Client: The target is a YheC/YheD family protein from Paenibacillaceae: MNQPRVSISARRRQRRSNKMLKTSILTGNSFIRAHIPTTRLMTQASLLRMLNLYGMVYIKPKHGSLGRGVIRISKQGTHYTSHAGFRKTTYTSFRALYAAILRRTKRESYIVQRGIRSLRYEGNVYDFRVVVQRSPRGNFEVTGIAARISQDGRVVSNGGGGGAVGGVSDLLTPHQRRIAIPRITKLSLAVMRQVRKYWPSLNEIGLDIALDYDLKPWILEYNTRPDHRMFVLLDERQILARIVHYGARYGRRYRLSLHRR

The starting nanobody is: EVQLVESGGGVVQPGGSLRLSCAASGFSISIFTLYWYRQAAGIERELIASIRPADRTKYADSVKGRFTISRDNSENTMYLQMNSLRAEDTGLYYCVKKNPYNSATVEDNLVWGQGTLVTVSS

The predicted pose of the binder on its target:
């Protein structure tokens, strides 16, 4: 009886089932599906196809966290460029690129995901945490949006750097906000409605959303038990206060500090 | 290790000018909100100026029009230009940074320098 192997296999299957379930819930809605970056298990064929189709992709370990092992790959003509950490390497053929990837990833399963050309501030990519909550009136509202700004605009991961938190008005002009905020709001509320078909008692959701250069929102991830601690770092203290107030109305108390347990 | 080191304090006559510098290390200042605080004897620390991403600035009424906060991202340094100095501007001036997104403690959201003393004497 191979008890340790069953435990490892069960854990892996459970993680895959959860990701597959969460993704399939969203892709069941055609509007939402158009805002989800295409993701595939990485093979030689899928990587080549996605590079030809999108021009830029990210590859990453299926079991990685904090951006470990993430490589950005881009195609320009017949050349391929990889960015891993601070290292940039150019290959004159796909075969040369893929041989290098195989050496780096030999024993580990990777996924390939369509790269989104996200907005940048001072060369640093940023995305948004968006909070949707049940209001005191019973409807759902976007109660908070905060920007997450990477410290390294061309590096997908450096293994330890902290980023900054900013308000929307720190990163978007008034014109951009007039366009992007309604789009983010519409998408985020649609996601909440769709997810509630599976989890009808859900009171809150957190979304990680990238904006591209056309101000189209893209869903990077959603979480049904979001961590709101980053909103402590916003100067706009009323945002966190609203999140906490709404949560209290449905019985949620948030752990916003680790200092006193 | 994040460090903030203030310099440029000193003794100046009323109506004079000083420029304070805050040299930062261990992080890039370009994406963080930075602050100048001051503390006069017997008074709580006062936020006097802030600079946010996209160089958005705010000032306390007590210094507005006289003080200018700025930064040079290539030198990783923040500045406070203080003009038309008054006796009530005397105090210890602190450079302050907001903690990064992934800080271990969310409560401790500010990092302080050691301060530089400004004395406006008549």
């Amino acid at each position: 009886m191979n008890q340790p192997r069953v435990s490892i296999s069960a854990r892996r299957r459970q993680r895959r089932s959860n990701k597959m379930l969460k993704t399939s819930i969203l892709t069941g809605n055609s509007f939402i599906r158009a805002h989800i970056p295409t993701t595939r298990l990485m093979t030689q064929a899928s990587l080549l196809r996605m590079l030809n189709l999108y021009g830029m992709v990210y590859i990453k370990p299926k079991h990685g966290s904090l951006g470990r092992g993430v490589i950005r790959i881009s195609k320009q003509g017949t050349h391929y460029t990889s960015h891993a950490g601070f290292r940039k390497t150019t290959y004159t053929s796909f075969r040369a690129l893929y041989a290098a990837i195989l050496r780096r990833t030999k024993r580990e399963s990777y996924i390939v995901q369509r790269g989104i050309r996200s907005l940048r501030y001072e060369g640093n990519v940023y995305d948004f945490r968006v909070v949707v909550q049940r209001s005191p009136r019973g409807n759902f509202e976007v109660t908070g949006i905060a920007a997450r700004i990477s410290q390294d605009g061309r590096v997908v991961s450096n293994g330890g750097g902290g980023g900054a938190v900013g308000g929307v008005s720190d990163l978007l002009t008034p014109h951009q906000r007039r366009i992007a905020i309604p789009r983010i709001t519409k998408l985020s509320l649609a996601v909440m409605r769709q997810v509630r078909k599976y989890w009808p008692s859900l009171n809150e959701i957190g979304l990680d959303i990238a904006l591209d250069y056309d101000l189209k929102p893209w869903i990077l991830e959603y979480n049904t038990r979001p961590d709101h601690r980053m909103f402590v770092l916003l100067d706009e203290r009323q945002i966190l206060a609203r999140i906490v107030h709404y949560g209290a109305r449905y019985g949620r108390r948030y752990r916003l500090s680790l200092h006193r347990r | 290790e994040v460090q903030l080191v203030e310099s440029g304090g000193g003794v100046v006559q009323p109506g004079g000018s000083l420029r304070l510098s805050c040299a930062a290390s261990g992080f890039s200042i370009s994406i963080f909100t930075l602050y100048w605080y001051r503390q006069a004897a017997g008074i709580e620390r006062e936020l006097i100026a802030s600079i946010r991403p996209a160089d958005r600035t705010k000032y306390a009424d007590s210094v507005k029009g006289r003080f200018t906060i700025s930064r040079d991202n290539s030198e990783n340094t923040m500045y406070l230009q203080m003009n038309s100095l008054r006796a009530e501007d005397t105090g210890l001036y602190y450079c302050v940074k907001k903690n990064p997104y992934n800080s271990a403690t969310v409560e401790d959201n500010l990092v302080w320098g050691q301060g530089t003393l400004v004395t406006v004497s008549s």

Consultant: All structures and binding outcomes here are computed predictions, not assay measurements.

Client: Numbering each chain sequentially, is binder arginine 56 to methionine a gain, loss, or wash?

Consultant: A predicted loss. In CDR2, Arg56 hydrogen bonds to target Ser169 and forms a salt bridge with target Asp170. Methionine is long but uncharged, and the variant has no reliable placement on the target.

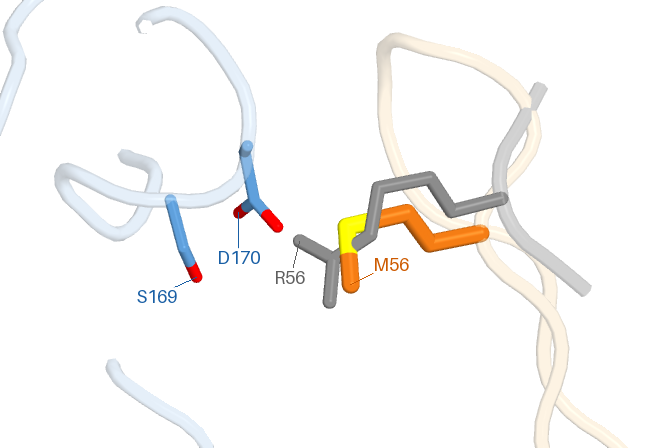
Arginine 56 to methionine, with the old side chain gray, the new one orange, and target Ser169 and Asp170 blue. Dashes in these pictures mark polar contacts in a single prediction; the text goes by what most predictions agree on, which may be fewer bonds.

Client: Does the binder attach better after arginine 52 to serine?

Consultant: No, it is predicted to attach less well. Arg52, also in CDR2, pairs with the target's acidic Asp170, Asp235 and Glu236. Serine gives up both charge and bulk, and the binding arrangement becomes uncertain.

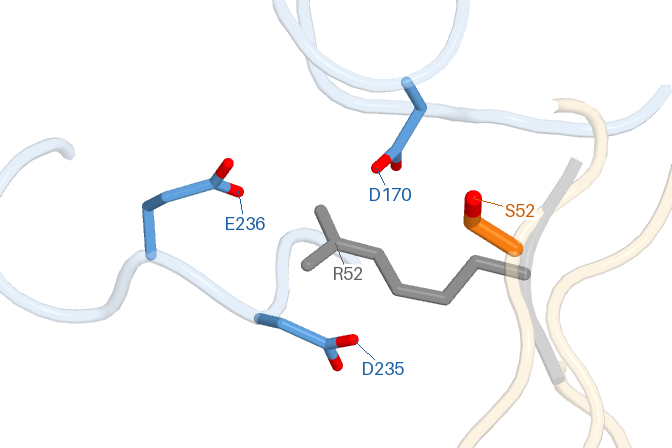
Arginine 52 to serine, with target Asp170, Asp235 and Glu236.

Client: Before I order arginine 56 to serine, does it hurt binding?

Consultant: Yes, predicted binding suffers, and no dependable pose emerges. Serine can hydrogen bond but, like methionine, cannot form the salt bridge to target Asp170, which suggests that charge matters here.

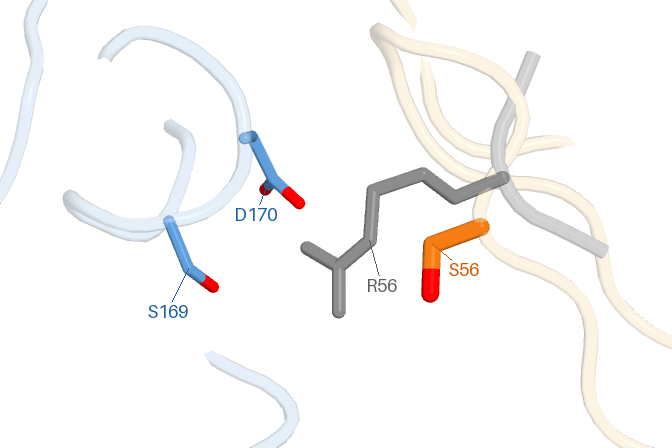
Arginine 56 to serine, with target Ser169 and Asp170.

Client: Quick check on isoleucine 31 to methionine with proline 53 to threonine: gain, loss, or wash?

Consultant: A computed loss. Ile31 in CDR1 nestles against target Tyr121, Ile149, Gln151 and Ala164, while Pro53 in CDR2 rests on that same tyrosine. More flexible replacements may loosen this fit, but the variant's placement is unclear and neither substitution can be blamed alone.

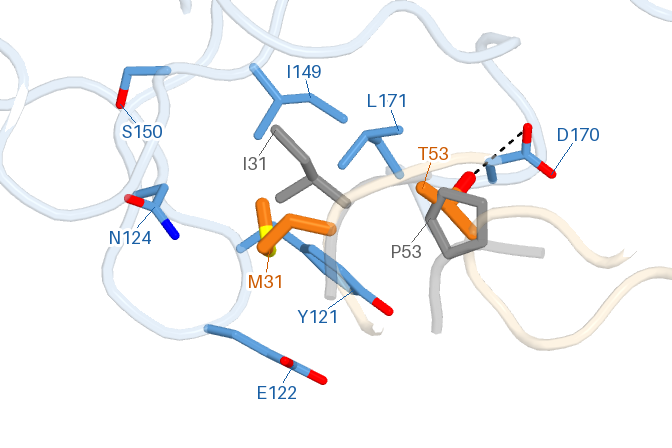
Isoleucine 31 to methionine and proline 53 to threonine, with target residues including Tyr121, Ile149 and Asp170.

Client: Is attachment better with tyrosine 101 to histidine?

Consultant: No, it is expected to be weaker. Tyr101 in CDR3 lies against target Arg148, Val165 and Met230, and its backbone hydrogen bonds to that of target Gly163. Histidine's smaller, more polar ring may fill this space poorly, though there is no trustworthy pose to confirm it.

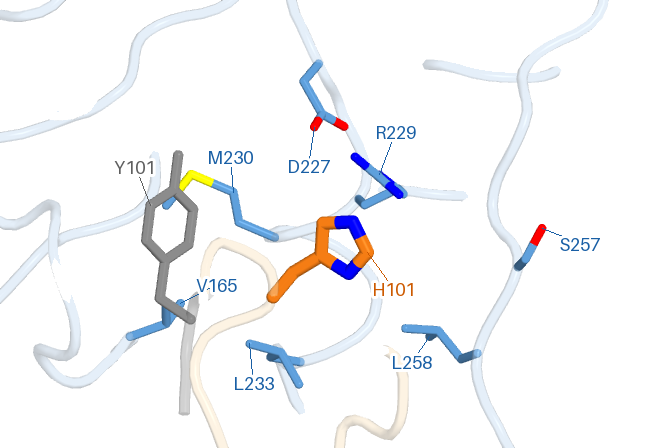
Tyrosine 101 to histidine, with target residues including Val165, Arg229 and Met230.

Client: Before lysine 98 to tyrosine goes on the order sheet, does it hurt?

Consultant: Yes, modelled binding suffers. Lys98 in CDR3 forms a salt bridge with target Asp235 and a hydrogen bond to the backbone of target Leu233. A bulky, rigid ring may not suit this spot, but where the variant sits is unresolved.

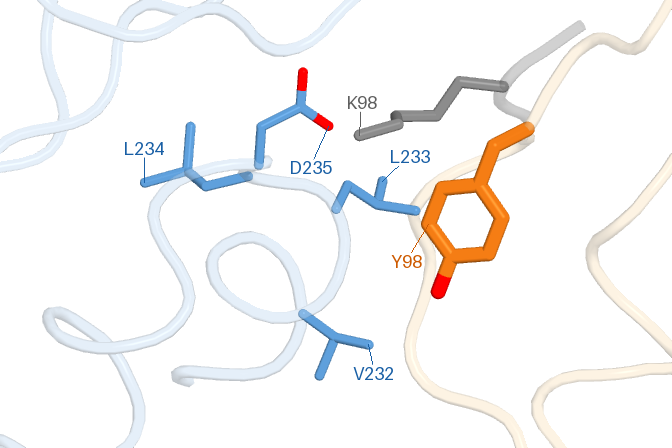
Lysine 98 to tyrosine, laid onto the earlier design's pose, with target Leu233 and Asp235.

Client: Lysine 98 to glutamine with valine 106 to leucine: gain, loss, or wash?

Consultant: A predicted gain, so this variant replaces the starting design as the reference. The binder shifts, and Gln98 trades lysine's contacts for target Ala164 and a hydrogen bond to the backbone of target Val165. Leu106, also in CDR3, leans on target Arg229 as valine does. Binder Tyr35 and Lys58 gain hydrogen bonds to the target backbone, while binder Arg52 loses its bridge to target Asp235. Charge at position 98 appears dispensable, but the credit belongs to the pair.

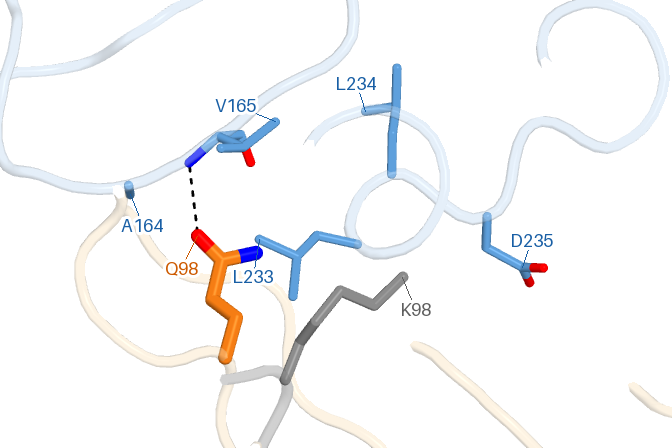
Lysine 98 to glutamine, with target Ala164, Val165, Leu233 and Asp235.

Client: Does lysine 58 to histidine make the binder attach better?

Consultant: No, less well in the prediction. Lys58 in CDR2 hydrogen bonds to the backbone of target Asp235 and forms a salt bridge with target Glu236. Histidine only grazes that aspartate, probably because it is shorter and mostly neutral.

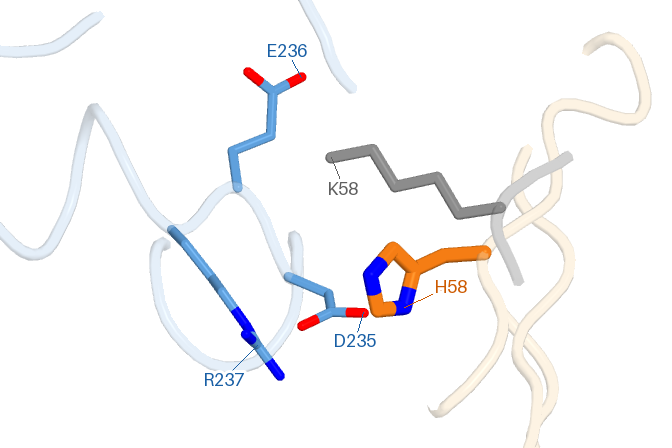
Lysine 58 to histidine, with target Asp235, Glu236 and Arg237.

Client: If I order phenylalanine 32 to tryptophan, does binding suffer?

Consultant: No, predicted binding improves greatly, and this becomes the reference. Phe32 in CDR1 sits against target Gln151 and Ala164. Tryptophan keeps both and also covers target Gly163, where the exposed backbone plausibly suits a broad, flat ring. Nearby, binder Ser30 and Ile31 pick up target Glu122 and Asn124, respectively, although binder Lys58 loses its bridge to target Glu236.

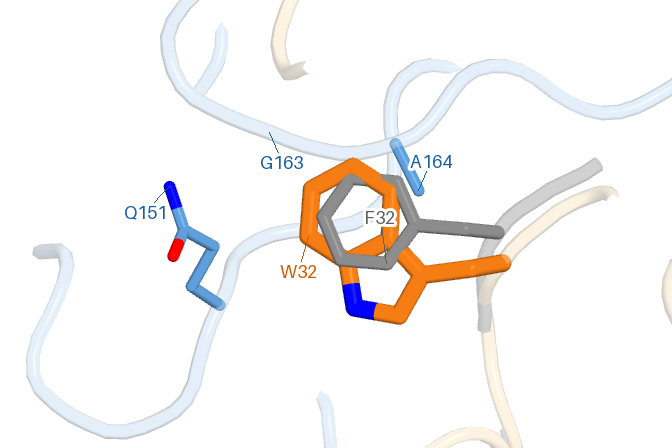
Phenylalanine 32 to tryptophan, with target Gln151, Gly163 and Ala164.

Client: After arginine 52 to leucine, does the binder attach better?

Consultant: Yes, it is predicted to, making this the new reference. Arg52's salt bridges to target Asp170 and Glu236 disappear, and leucine merely brushes target Leu234. However, binder Pro53, Arg56 and Asn102 gain close contact with target Ile149, Asp170 and Gly162, respectively. Leucine's own contacts do not explain the result. Its bulk may help neighbors settle in a way serine's cannot, though the serine variant has a different background.

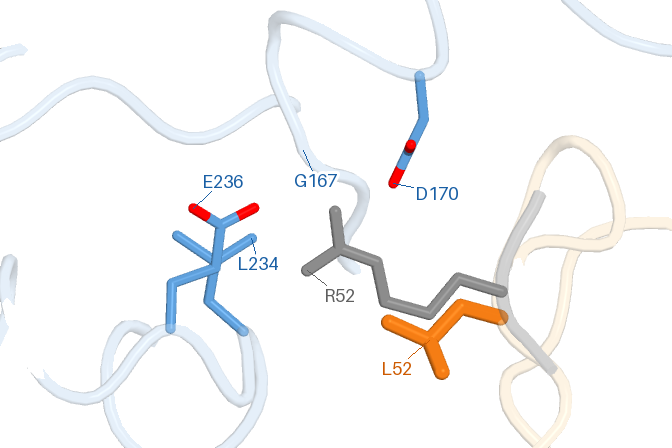
Arginine 52 to leucine, with target Asp170, Leu234 and Glu236.

Client: Sanity check on tryptophan 32 to leucine: gain, loss, or wash?

Consultant: A large predicted loss. Leucine keeps target Gln151 but no longer covers target Gly163 and Ala164, and the binder shifts. New contacts elsewhere apparently cannot make up for the missing ring.

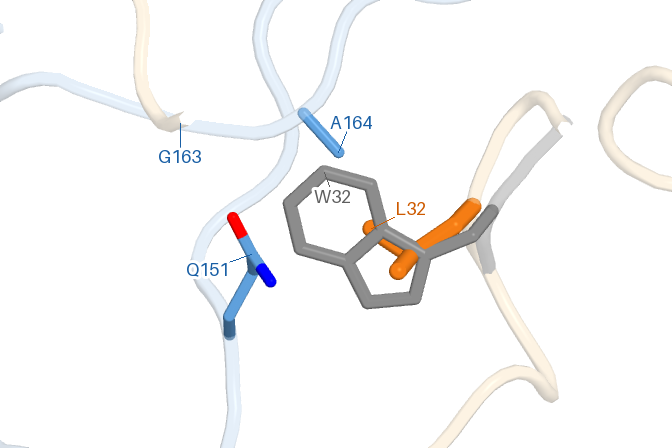
Tryptophan 32 to leucine, with target Gln151, Gly163 and Ala164.

Client: Does tyrosine 35 to phenylalanine with serine 103 to phenylalanine improve attachment?

Consultant: No, computed attachment is far weaker. Position 35 in CDR1 has no lasting target contact either way. In CDR3, Phe103 turns serine's faint contact with target Arg229 into a backbone hydrogen bond, but binder Tyr101 loses its snug fit against target Gly162 and Gly163, and binder Leu106 leaves target Leu233. A disturbed CDR3 may be the cost, though the substitutions cannot be separated.

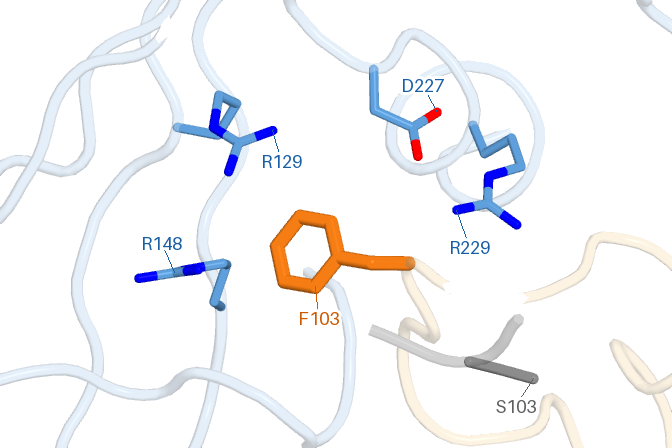
Serine 103 to phenylalanine, with the old binder laid onto the new pose and target Arg129, Arg148, Asp227 and Arg229.

Client: Before I order serine 28 to tyrosine, does it hurt?

Consultant: Yes, predicted binding suffers badly. Either residue at this CDR1 position only skims target Asp152, so local contacts do not explain it. Over in CDR3, Asn102 loses target Gly162, and Ala104 loses its backbone hydrogen bond to target Arg229.

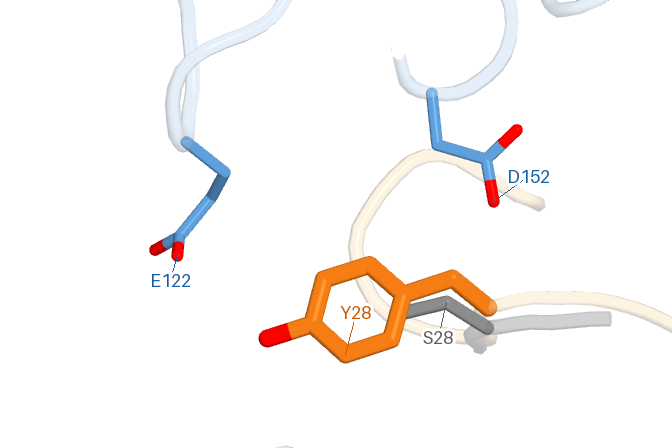
Serine 28 to tyrosine, with target Glu122 and Asp152.

Client: Tyrosine 35 to histidine with proline 100 to glutamine: gain, loss, or wash?

Consultant: A large modelled loss. Binder position 35 still makes no steady contact. Pro100 in CDR3 rests against target Gly163, whereas glutamine hydrogen bonds to that glycine's backbone. Binder Tyr101 and Asn102 lose packing along the same glycine-rich stretch. Proline's rigidity may hold the loop in shape, but either substitution could be responsible.

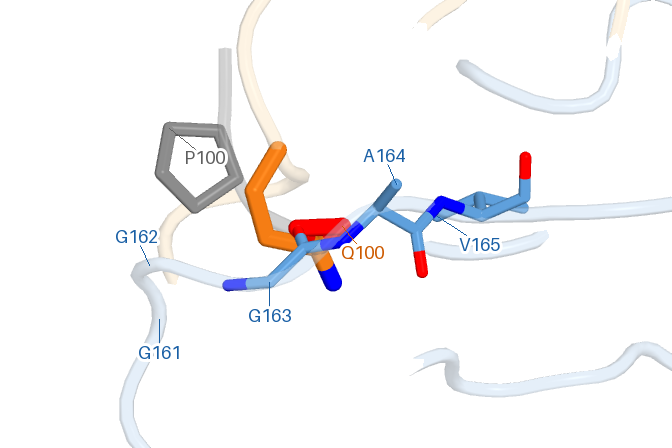
Proline 100 to glutamine, with target Gly161 through Val165.

Client: Does the binder hold on better with asparagine 99 to leucine?

Consultant: No, it is expected to hold less well. Asn99 in CDR3 has only a glancing contact with target Leu233, and leucine adds an equally faint one with target Leu258. The contacts offer no clear reason.

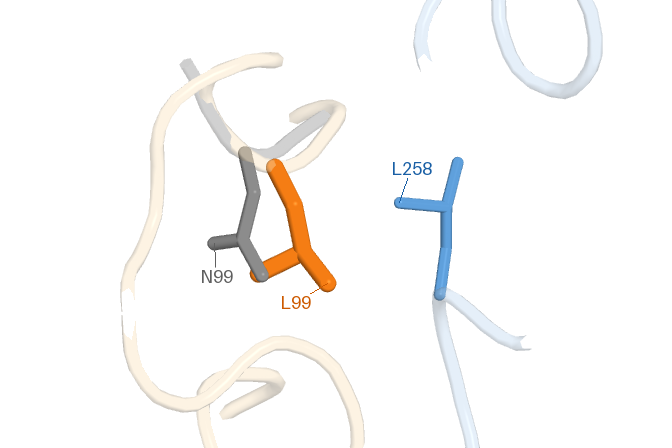
Asparagine 99 to leucine, with target Leu258.

Client: Before I list arginine 56 to threonine with tyrosine 101 to phenylalanine for ordering, do they hurt?

Consultant: Yes, predicted binding drops sharply. Binder Thr56 hydrogen bonds to target Asp170 but lacks arginine's salt bridges to it and to target Glu236. Binder Phe101 keeps the backbone bond with target Gly163, loses the hydrogen bond to target Gly162, and moves from target Arg148 and Val165 to Arg229 and Met230. The missing charge, the missing hydroxyl or both could matter.

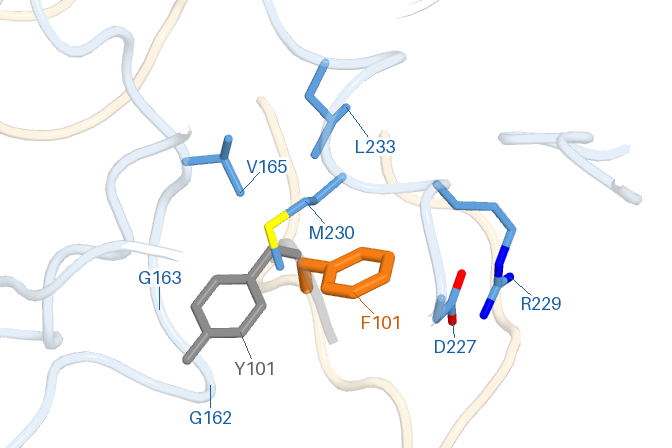
Tyrosine 101 to phenylalanine, with target residues including Gly162, Gly163, Arg229 and Met230.

Client: Quick check on tryptophan 32 to glutamine: gain, loss, or wash?

Consultant: A large computed loss. Glutamine hydrogen bonds to target Gln151 but gives up target Gly163 and Ala164, and binder Ser30 and Pro53 lose target Glu122 and Tyr121, respectively. As with leucine, the likely shortfall is aromatic surface.

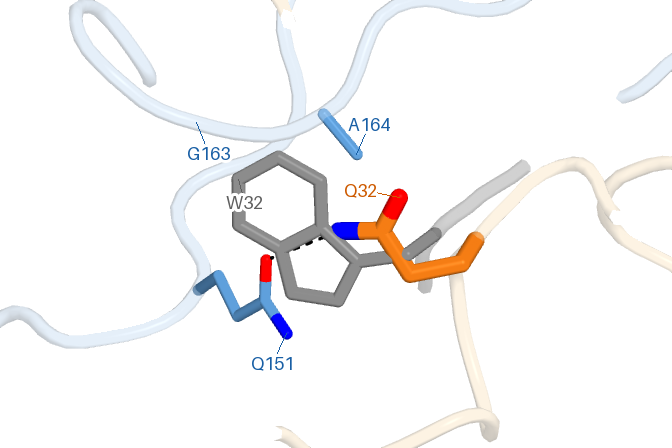
Tryptophan 32 to glutamine, with target Gln151, Gly163 and Ala164.

Client: Which variant is best overall?

Consultant: The one combining phenylalanine 32 to tryptophan, arginine 52 to leucine, lysine 98 to glutamine and valine 106 to leucine. It is predicted to bind far better than the start, with a confidently modelled interface: EVQLVESGGGVVQPGGSLRLSCAASGFSISIWTLYWYRQAAGIERELIASILPADRTKYADSVKGRFTISRDNSENTMYLQMNSLRAEDTGLYYCVKQNPYNSATLEDNLVWGQGTLVTVSS

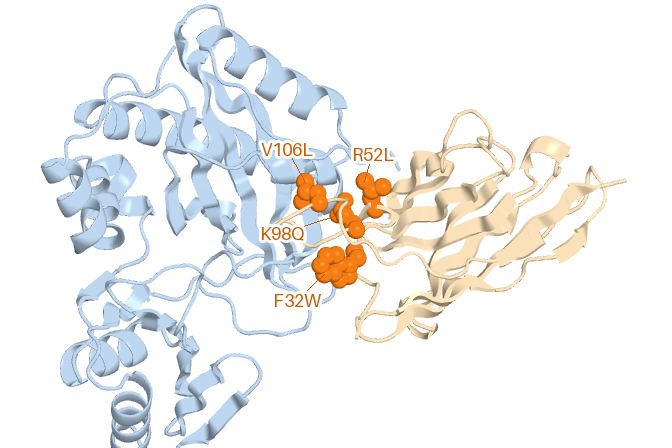
The whole final complex, with the target pale blue, the binder pale orange, and side chains that differ from the start as orange spheres.

Client: What does this target want from a binder?

Consultant: The predictions favor large aromatic side chains along the target's Gly162 to Val165 stretch. Binder Trp32 is the clearest case, and binder Tyr101 adds both ring contact and hydrogen bonds. They also favor keeping the binder's nonpolar Ile31 and Pro53 against target Tyr121 and Ile149, and its long, positive Arg56 and Lys58 facing target Asp170, Asp235 and Glu236.

Not every salt bridge needs keeping. Leucine is preferred at binder position 52, and binder Gln98 and Leu106 are favored as a pair, both ending up against target Leu233.

In the binder, the predictions argue against smaller residues at 32 or 101, neutral ones at 56 or 58, serine at 52, tyrosine at 28 or 98, and leucine at 99. They also disfavor variants that gain a hydrogen bond while loosening CDR3's fit against the target's glycines.